Client: Which surface of the target does the binder cover?

Consultant: The target is a MarR family transcriptional regulator from Pseudomonadota, possibly one domain of it. The binder, a 64-residue miniprotein with two helices joined by a long loop, lies across several target helices. That surface mixes oily and aromatic patches with charged residues of both signs. All structures here, and every effect on binding, are outputs of a prediction model; none was measured in a laboratory.

Client: These are the starting sequences.
Target: MLRVVARRYDEQLAQAGLKGTQYSLLSHLVVSSPVQPSLLAADMGLDASTLTRNLAVLADQGWVQMVPGDDGRSRRVLITDAGRAKRAEGLPYWKAAQQSLNQRLGEPDVAALHALLDRGFARLADDTPALAE
Starting binder: MRRLRRALRRERRRLAEYGPMLFVPPDYDDDGDDAGRAAFRRARRRVRFLDFLLDRLIDAVDAA

A model of the two together, with the target as the first chain:
Amino acid sequence: MLRVVARRYDEQLAQAGLKGTQYSLLSHLVVSSPVQPSLLAADMGLDASTLTRNLAVLADQGWVQMVPGDDGRSRRVLITDAGRAKRAEGLPYWKAAQQSLNQRLGEPDVAALHALLDRGFARLADDTPALAE
Amino acid sequence: MRRLRRALRRERRRLAEYGPMLFVPPDYDDDGDDAGRAAFRRARRRVRFLDFLLDRLIDAVDAA
Repeated sequence: MLRVVARRYDEQLAQAGLKGTQYSLLSHLVVSSPVQPSLLAADMGLDASTLTRNLAVLADQGWVQMVPGDDGRSRRVLITDAGRAKRAEGLPYWKAAQQSLNQRLGEPDVAALHALLDRGFARLADDTPALAE
Repeated sequence: MRRLRRALRRERRRLAEYGPMLFVPPDYDDDGDDAGRAAFRRARRRVRFLDFLLDRLIDAVDAA
């Protein structure tokens, strides 16, 4: 199922020169940068090797870079100005893909799905530390 | 059961790689305002809960 959804995002985001996975990774970095790679991987639920490969592609484009941490001991991933601009370029295409999916699914059903996920999270988060983070 | 387990693991990886952008509302604005960041974080909670459910399903398949 997510393969079909992913294709819709990839088709739209290709117009900004992005894959959906790249747009998502840049979006995490807009919120969290600068961030340790291990913490970013944990936050995303990705294994370290997948994140490393995905970050390498973004770094080759100049969208991210590795910088020294505030104590000089650990390196952090920083989104660059070019990365922020590329992510902003992708936003309208992401919106188009999201609107297309929501129209196909039906806006009331999408809202009901989101409410169910929110309620499920709230009910279990106090007993499930992995969810609470 | 091997095919089901692999399929669940593939779906879980796609969920992680596409992340919160799967669940933000289409009217969210990410120009750095508080509403956009809040929508992203709410979408991240939706992802975390769905990932939790997928993990439970993988465990159930592994126990069978």

Consultant: On the target, Y9, Y23 and W94 offer aromatic surface, and L117, F121, L124 and L131 form an oily patch. D43, D47 and D118 are acidic, while R84 and R87 are basic. Each candidate below is compared with the best design so far.

Client: Take helix 2 of the binder first. What does F49Y do?

Consultant: Predicted affinity is about the same, so F49 stays. F49 lies on the target's L117, G120, F121, L124 and L131. Y49 keeps all of these but L131. The ring is preserved, which probably explains why an added hydroxyl changes so little.

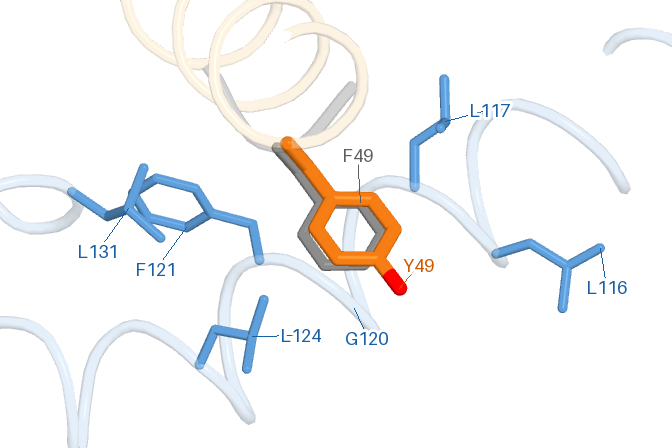
F49Y on the binder, with the old side chain in gray, the new one in orange and target residues L117, F121, L124 and L131 among those in blue. In every panel, a dashed line is a polar contact in that particular model; only those that persist from model to model count as bonds in the text.

Client: Next, a pair in the loop: L22M plus P26Q.

Consultant: The modelled interaction is neither clearly stronger nor weaker, and neither replacement is kept. M22 still covers target Y9 and adds L2 and V5. Q26 goes beyond P26's contact with Q99, hydrogen-bonding to N102 and to the backbone of K95 and Q99. Elsewhere, binder D30 loses its salt bridge with target R87, which may offset those gains.

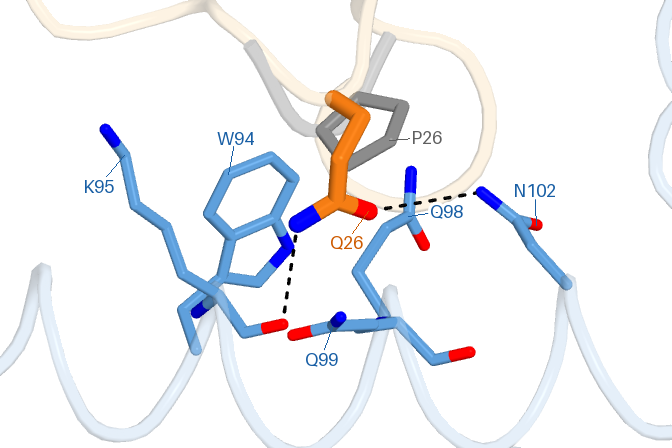
P26Q on the binder, beside target residues W94, K95, Q98, Q99 and N102.

Client: And two helix 2 positions together, F40N plus F49D?

Consultant: This pair is predicted to impair binding severely, and the best design so far is unchanged. F40 packs against target S27, H28 and V31, and F49 fills the oily patch around F121. With N40 and D49, the model cannot place either residue with confidence. Polar and charged groups probably suit these greasy sites badly, though the pair doesn't show which replacement does more harm.

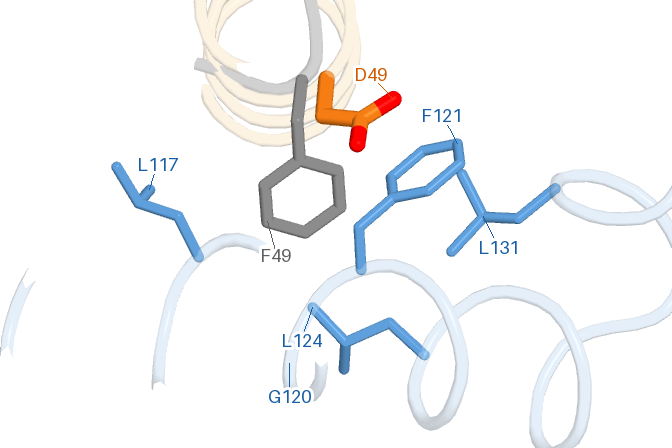
F49D on the binder, at target residues L117, G120, F121, L124 and L131.

Client: Where helix 1 runs into the loop, what about P20M?

Consultant: The predicted effect is negative, so P20 remains. Both P20 and M20 rest on target H28, so the direct contact doesn't explain the drop. One loss nearby is the hydrogen bond from the backbone of binder Y18 to target S24.

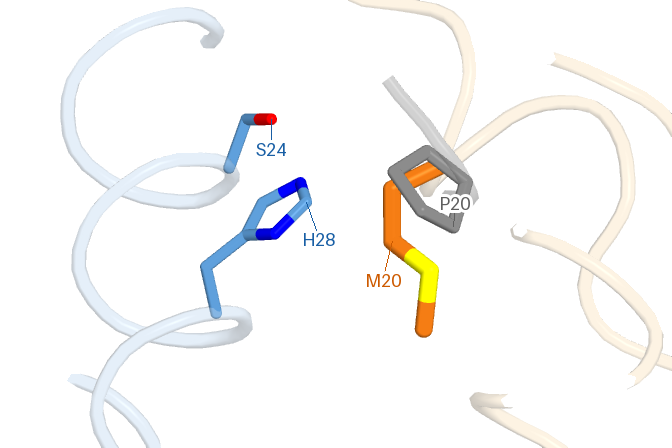
P20M on the binder, near target residues S24 and H28.

Client: Further along the loop, V24I?

Consultant: No real change in predicted affinity; V24 is retained. Either side chain sits on target W94. I24 loses its backbone hydrogen bond to Q98, while binder Y28 gains one to K95. The two residues are alike in character, which fits the flat result.

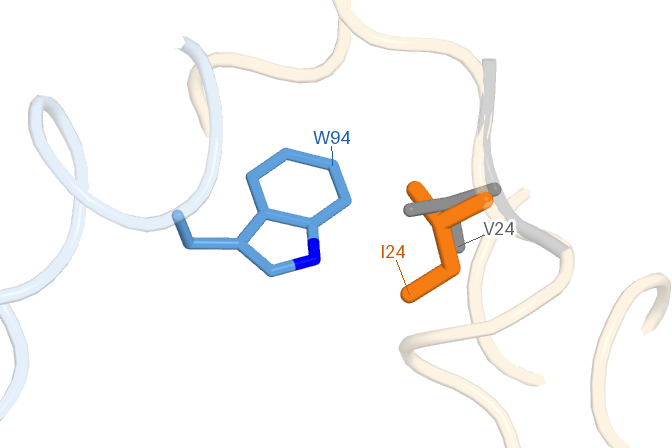
V24I on the binder, against target residue W94.

Client: Now helix 1, with R14Y.

Consultant: The modelled interaction holds at about the same strength, and R14 stays. R14 touches target L2 and R3, with its positive charge close to R3's. Y14 removes that like-charge pairing and also reaches A6. Elsewhere, binder P26 loses its contact with Q99. The relief of charge seems too small to matter overall.

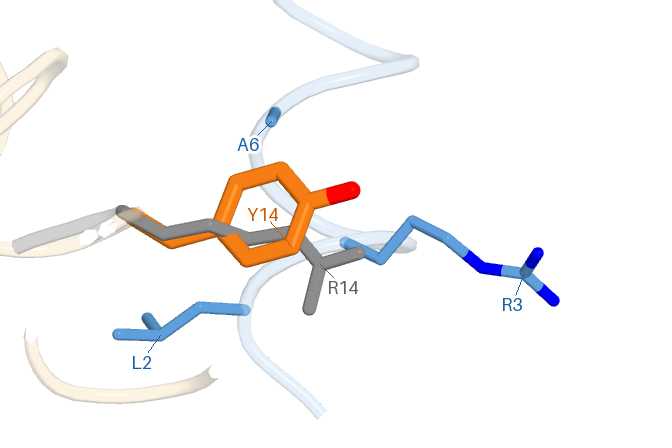
R14Y on the binder, with target residues L2, R3 and A6.

Client: Back in the loop, P26E on its own?

Consultant: Binding is predicted to be much as before, so P26 is kept. E26 gives up the packing on target Q99 and sits near E107, a like charge that probably doesn't help. Elsewhere, binder R48 gains a salt bridge with target D43 but loses its contacts with A130 and E133.

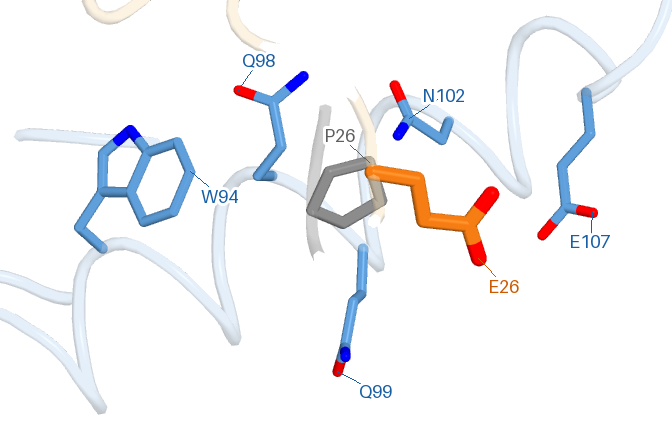
P26E on the binder, among target residues W94, Q98, Q99, N102 and E107.

Client: Also in the loop, M21I?

Consultant: This one is predicted to improve binding, and I21 is carried forward. M21 packs on target Y23, S24, S27 and W94. I21 lets go of S27 but keeps the others, along with the backbone hydrogen bond to W94. A more compact oily side chain may simply suit this aromatic site better.

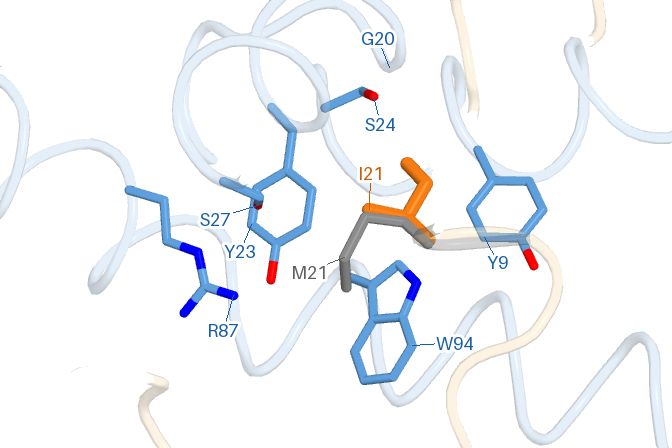
M21I on the binder, with target residues Y23, S24, S27 and W94 among those drawn.

Client: With I21 in place, what does L22I do?

Consultant: Predicted affinity is lower, and L22 stays. That isn't obvious from its own contacts: I22 holds on to target Y9, gains V5 and keeps the backbone hydrogen bond to Q98. The losses lie nearby, in Y18's backbone hydrogen bond to S24 and P26's packing on Q98 and Q99.

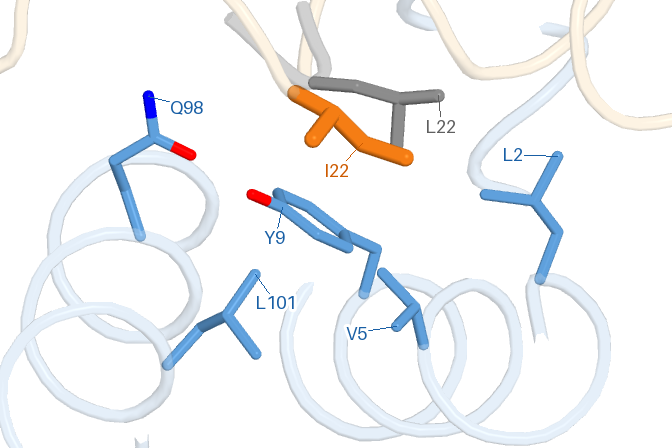
L22I on the binder, near target residues L2, V5, Y9, Q98 and L101.

Client: Early in helix 1, E11I?

Consultant: The modelled interaction gets weaker, so E11 is retained. The side chain of E11 hydrogen-bonds to the backbone of target L2 and also packs on that residue. I11 can only pack. Losing the polar contact is the likely cost.

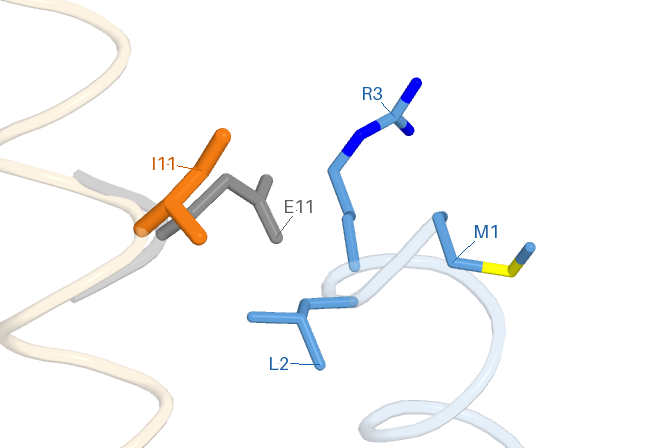
E11I on the binder, beside target residues M1, L2 and R3.

Client: Then a pair spanning loop and helix 2: Y28F plus F49L.

Consultant: The predicted effect is positive, and both replacements join the best design so far. F28 touches target R87, W94 and K95 only lightly, without Y28's backbone hydrogen bond to K95. L49 stays in the oily patch, on L117, G120, F121 and L131, but leaves L124. Elsewhere, binder R13 gains a hydrogen bond to T50. Both new side chains are oily, but the pair alone can't say which one helps.

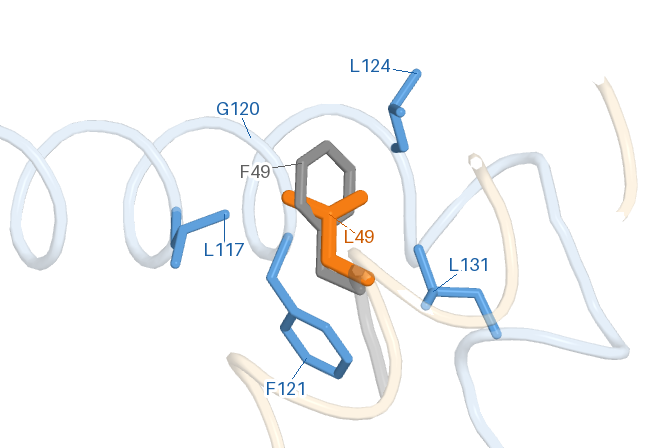
F49L on the binder, at target residues L117, G120, F121, L124 and L131.

Client: What about R14Y plus F28Y, the second restoring the original tyrosine?

Consultant: Binding is predicted to be far weaker, so R14 and F28 stay. Y14 again covers target L2, R3 and A6, and Y28 packs on W94 and hydrogen-bonds to R87. The direct contacts look richer, so they don't explain the fall. R14Y alone made little difference in the starting design, which hints that F28 matters, but the background has since changed.

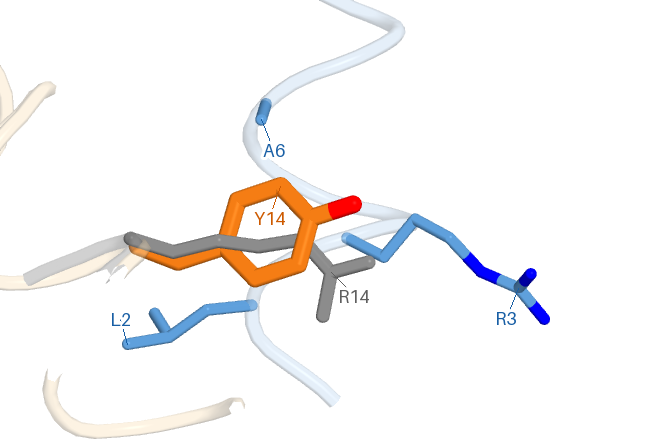
R14Y on the binder, with target residues L2, R3 and A6.

Client: In the middle of helix 1, E17L?

Consultant: A large drop in predicted affinity; E17 is kept. L17 still packs on target T21, adds L46 and keeps the backbone hydrogen bond to S24. Added oily contact evidently isn't enough here. Polar T50 and N54 lie close by, so a charged side chain may suit the spot better.

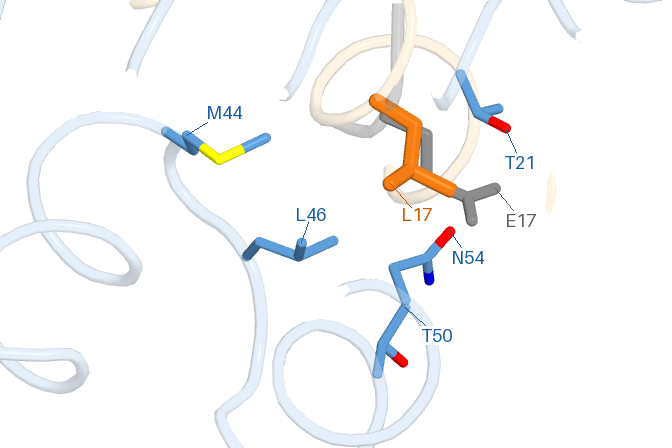
E17L on the binder, near target residues T21, M44, L46, T50 and N54.

Client: In the loop again, D30P?

Consultant: Predicted affinity is higher, and P30 is carried forward. This happens even though D30's salt bridge with target R87 disappears, leaving P30 packed on V30. Y18 regains its contact with D10 and its backbone hydrogen bond to S24. The contacts don't settle why the trade pays off.

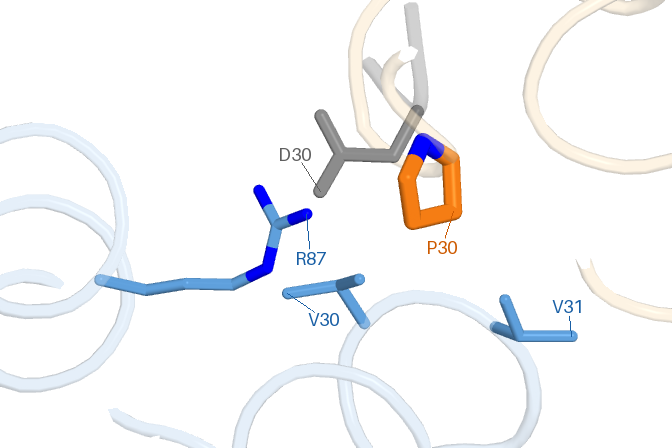
D30P on the binder, with target residues V30, V31 and R87.

Client: And I21L plus R45W, one in the loop and one in helix 2?

Consultant: The pair is predicted to impair binding badly, so I21 and R45 remain. L21 still packs on target Y23, S24 and W94, while W45 covers F121, A132 and E133. Contact is not what's missing. R45W does remove a positive charge near acidic E133, which may count against it, but the two effects can't be separated.

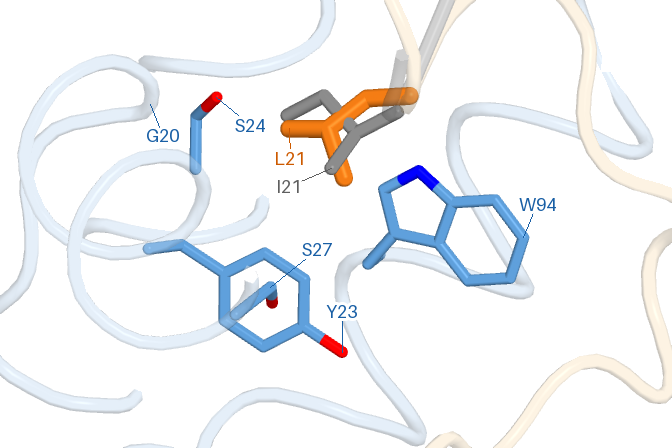
I21L on the binder, among target residues G20, Y23, S24, S27 and W94.

Client: Next, Y18H in helix 1.

Consultant: The modelled interaction becomes much weaker, and Y18 stays. Y18 packs on target A6, D10, G20 and T21 and hydrogen-bonds to D10. H18 loses D10 altogether, though it keeps the other packing and the backbone hydrogen bond to S24. The smaller ring probably fills this site less well.

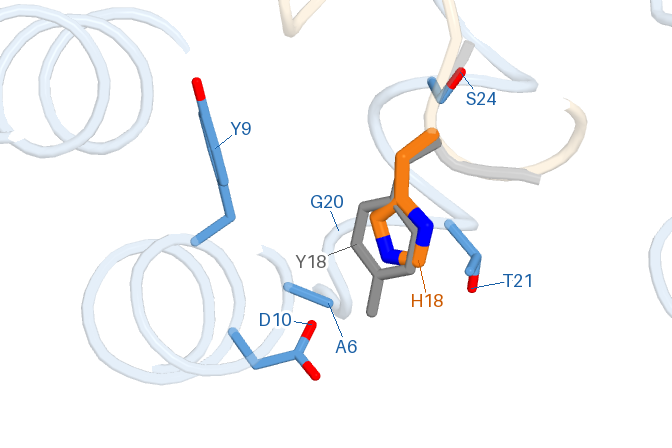
Y18H on the binder, with target residues A6, Y9, D10, G20, T21 and S24.

Client: And D51I in helix 2?

Consultant: Binding is predicted to improve, so I51 is kept. D51 has no steady contact with the target, and I51 only grazes M44 and G45. Nearby, R12 gains a hydrogen bond to the backbone of G45, and E17 packs on T50. An oily residue may be more at home beside M44 than a charged one, but such light contact is thin evidence.

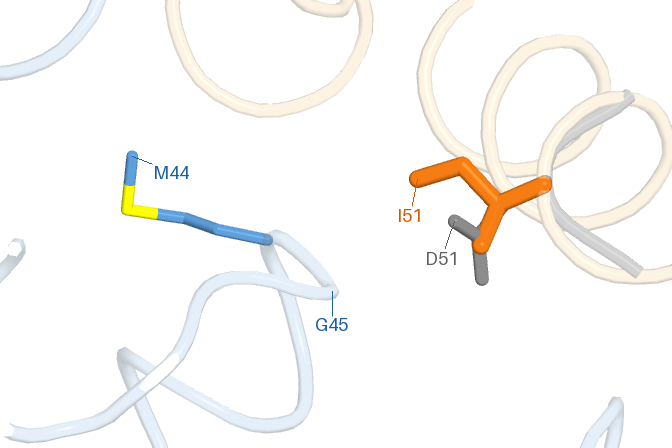
D51I on the binder, near target residues M44 and G45.

Client: Where does that leave the design?

Consultant: The overall best carries M21I, Y28F, F49L, D30P and D51I, and its predicted affinity is far higher than the starting design's.
Final binder: MRRLRRALRRERRRLAEYGPILFVPPDFDPDGDDAGRAAFRRARRRVRLLIFLLDRLIDAVDAA

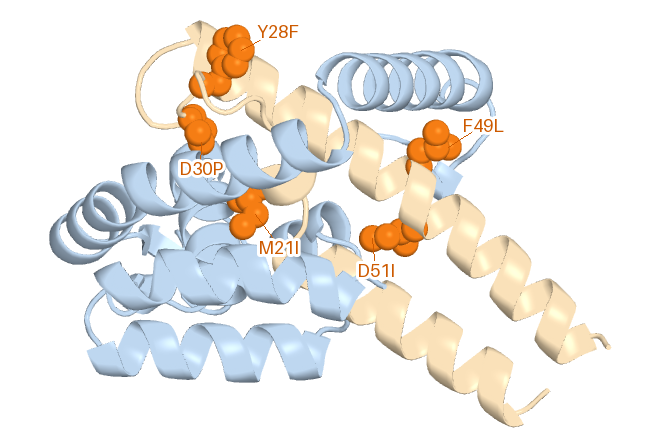
The whole final complex, with the target in pale blue, the binder in pale orange and the side chains changed from the start as orange spheres.

Client: So what does this target want from a binder?

Consultant: The predictions favor oily side chains at three binder positions. Position 49 faces L117, G120 and F121: phenylalanine and tyrosine score alike there, and leucine arrives with a gain shared with Y28F. Position 40 faces S27, H28 and V31, where phenylalanine is the safe choice; asparagine failed only alongside F49D. At position 21, against Y23 and W94, isoleucine is favored over methionine, while leucine was tried only with R45W.

Helix 1 needs its polar groups: E11 for the backbone of L2, E17 near T21 and N54, and Y18 for D10 and the surface around it. In the loop, P20 and L22 are favored over the single replacements tried, and P30 over aspartate. F28 looks preferable to tyrosine, though only paired candidates support that. Positions 24 and 26 tolerate change, as does 14 in the starting design. I51 helps for reasons that remain unclear.

The final model also pairs R13 with D47, R44 with D43 and R46 with D118. None of these was varied, so their importance is untested, but matching opposite charges there is sensible. What to avoid is charge in the oily patch, oily replacements for E11 or E17, and the assumption that more contacts mean tighter predicted binding.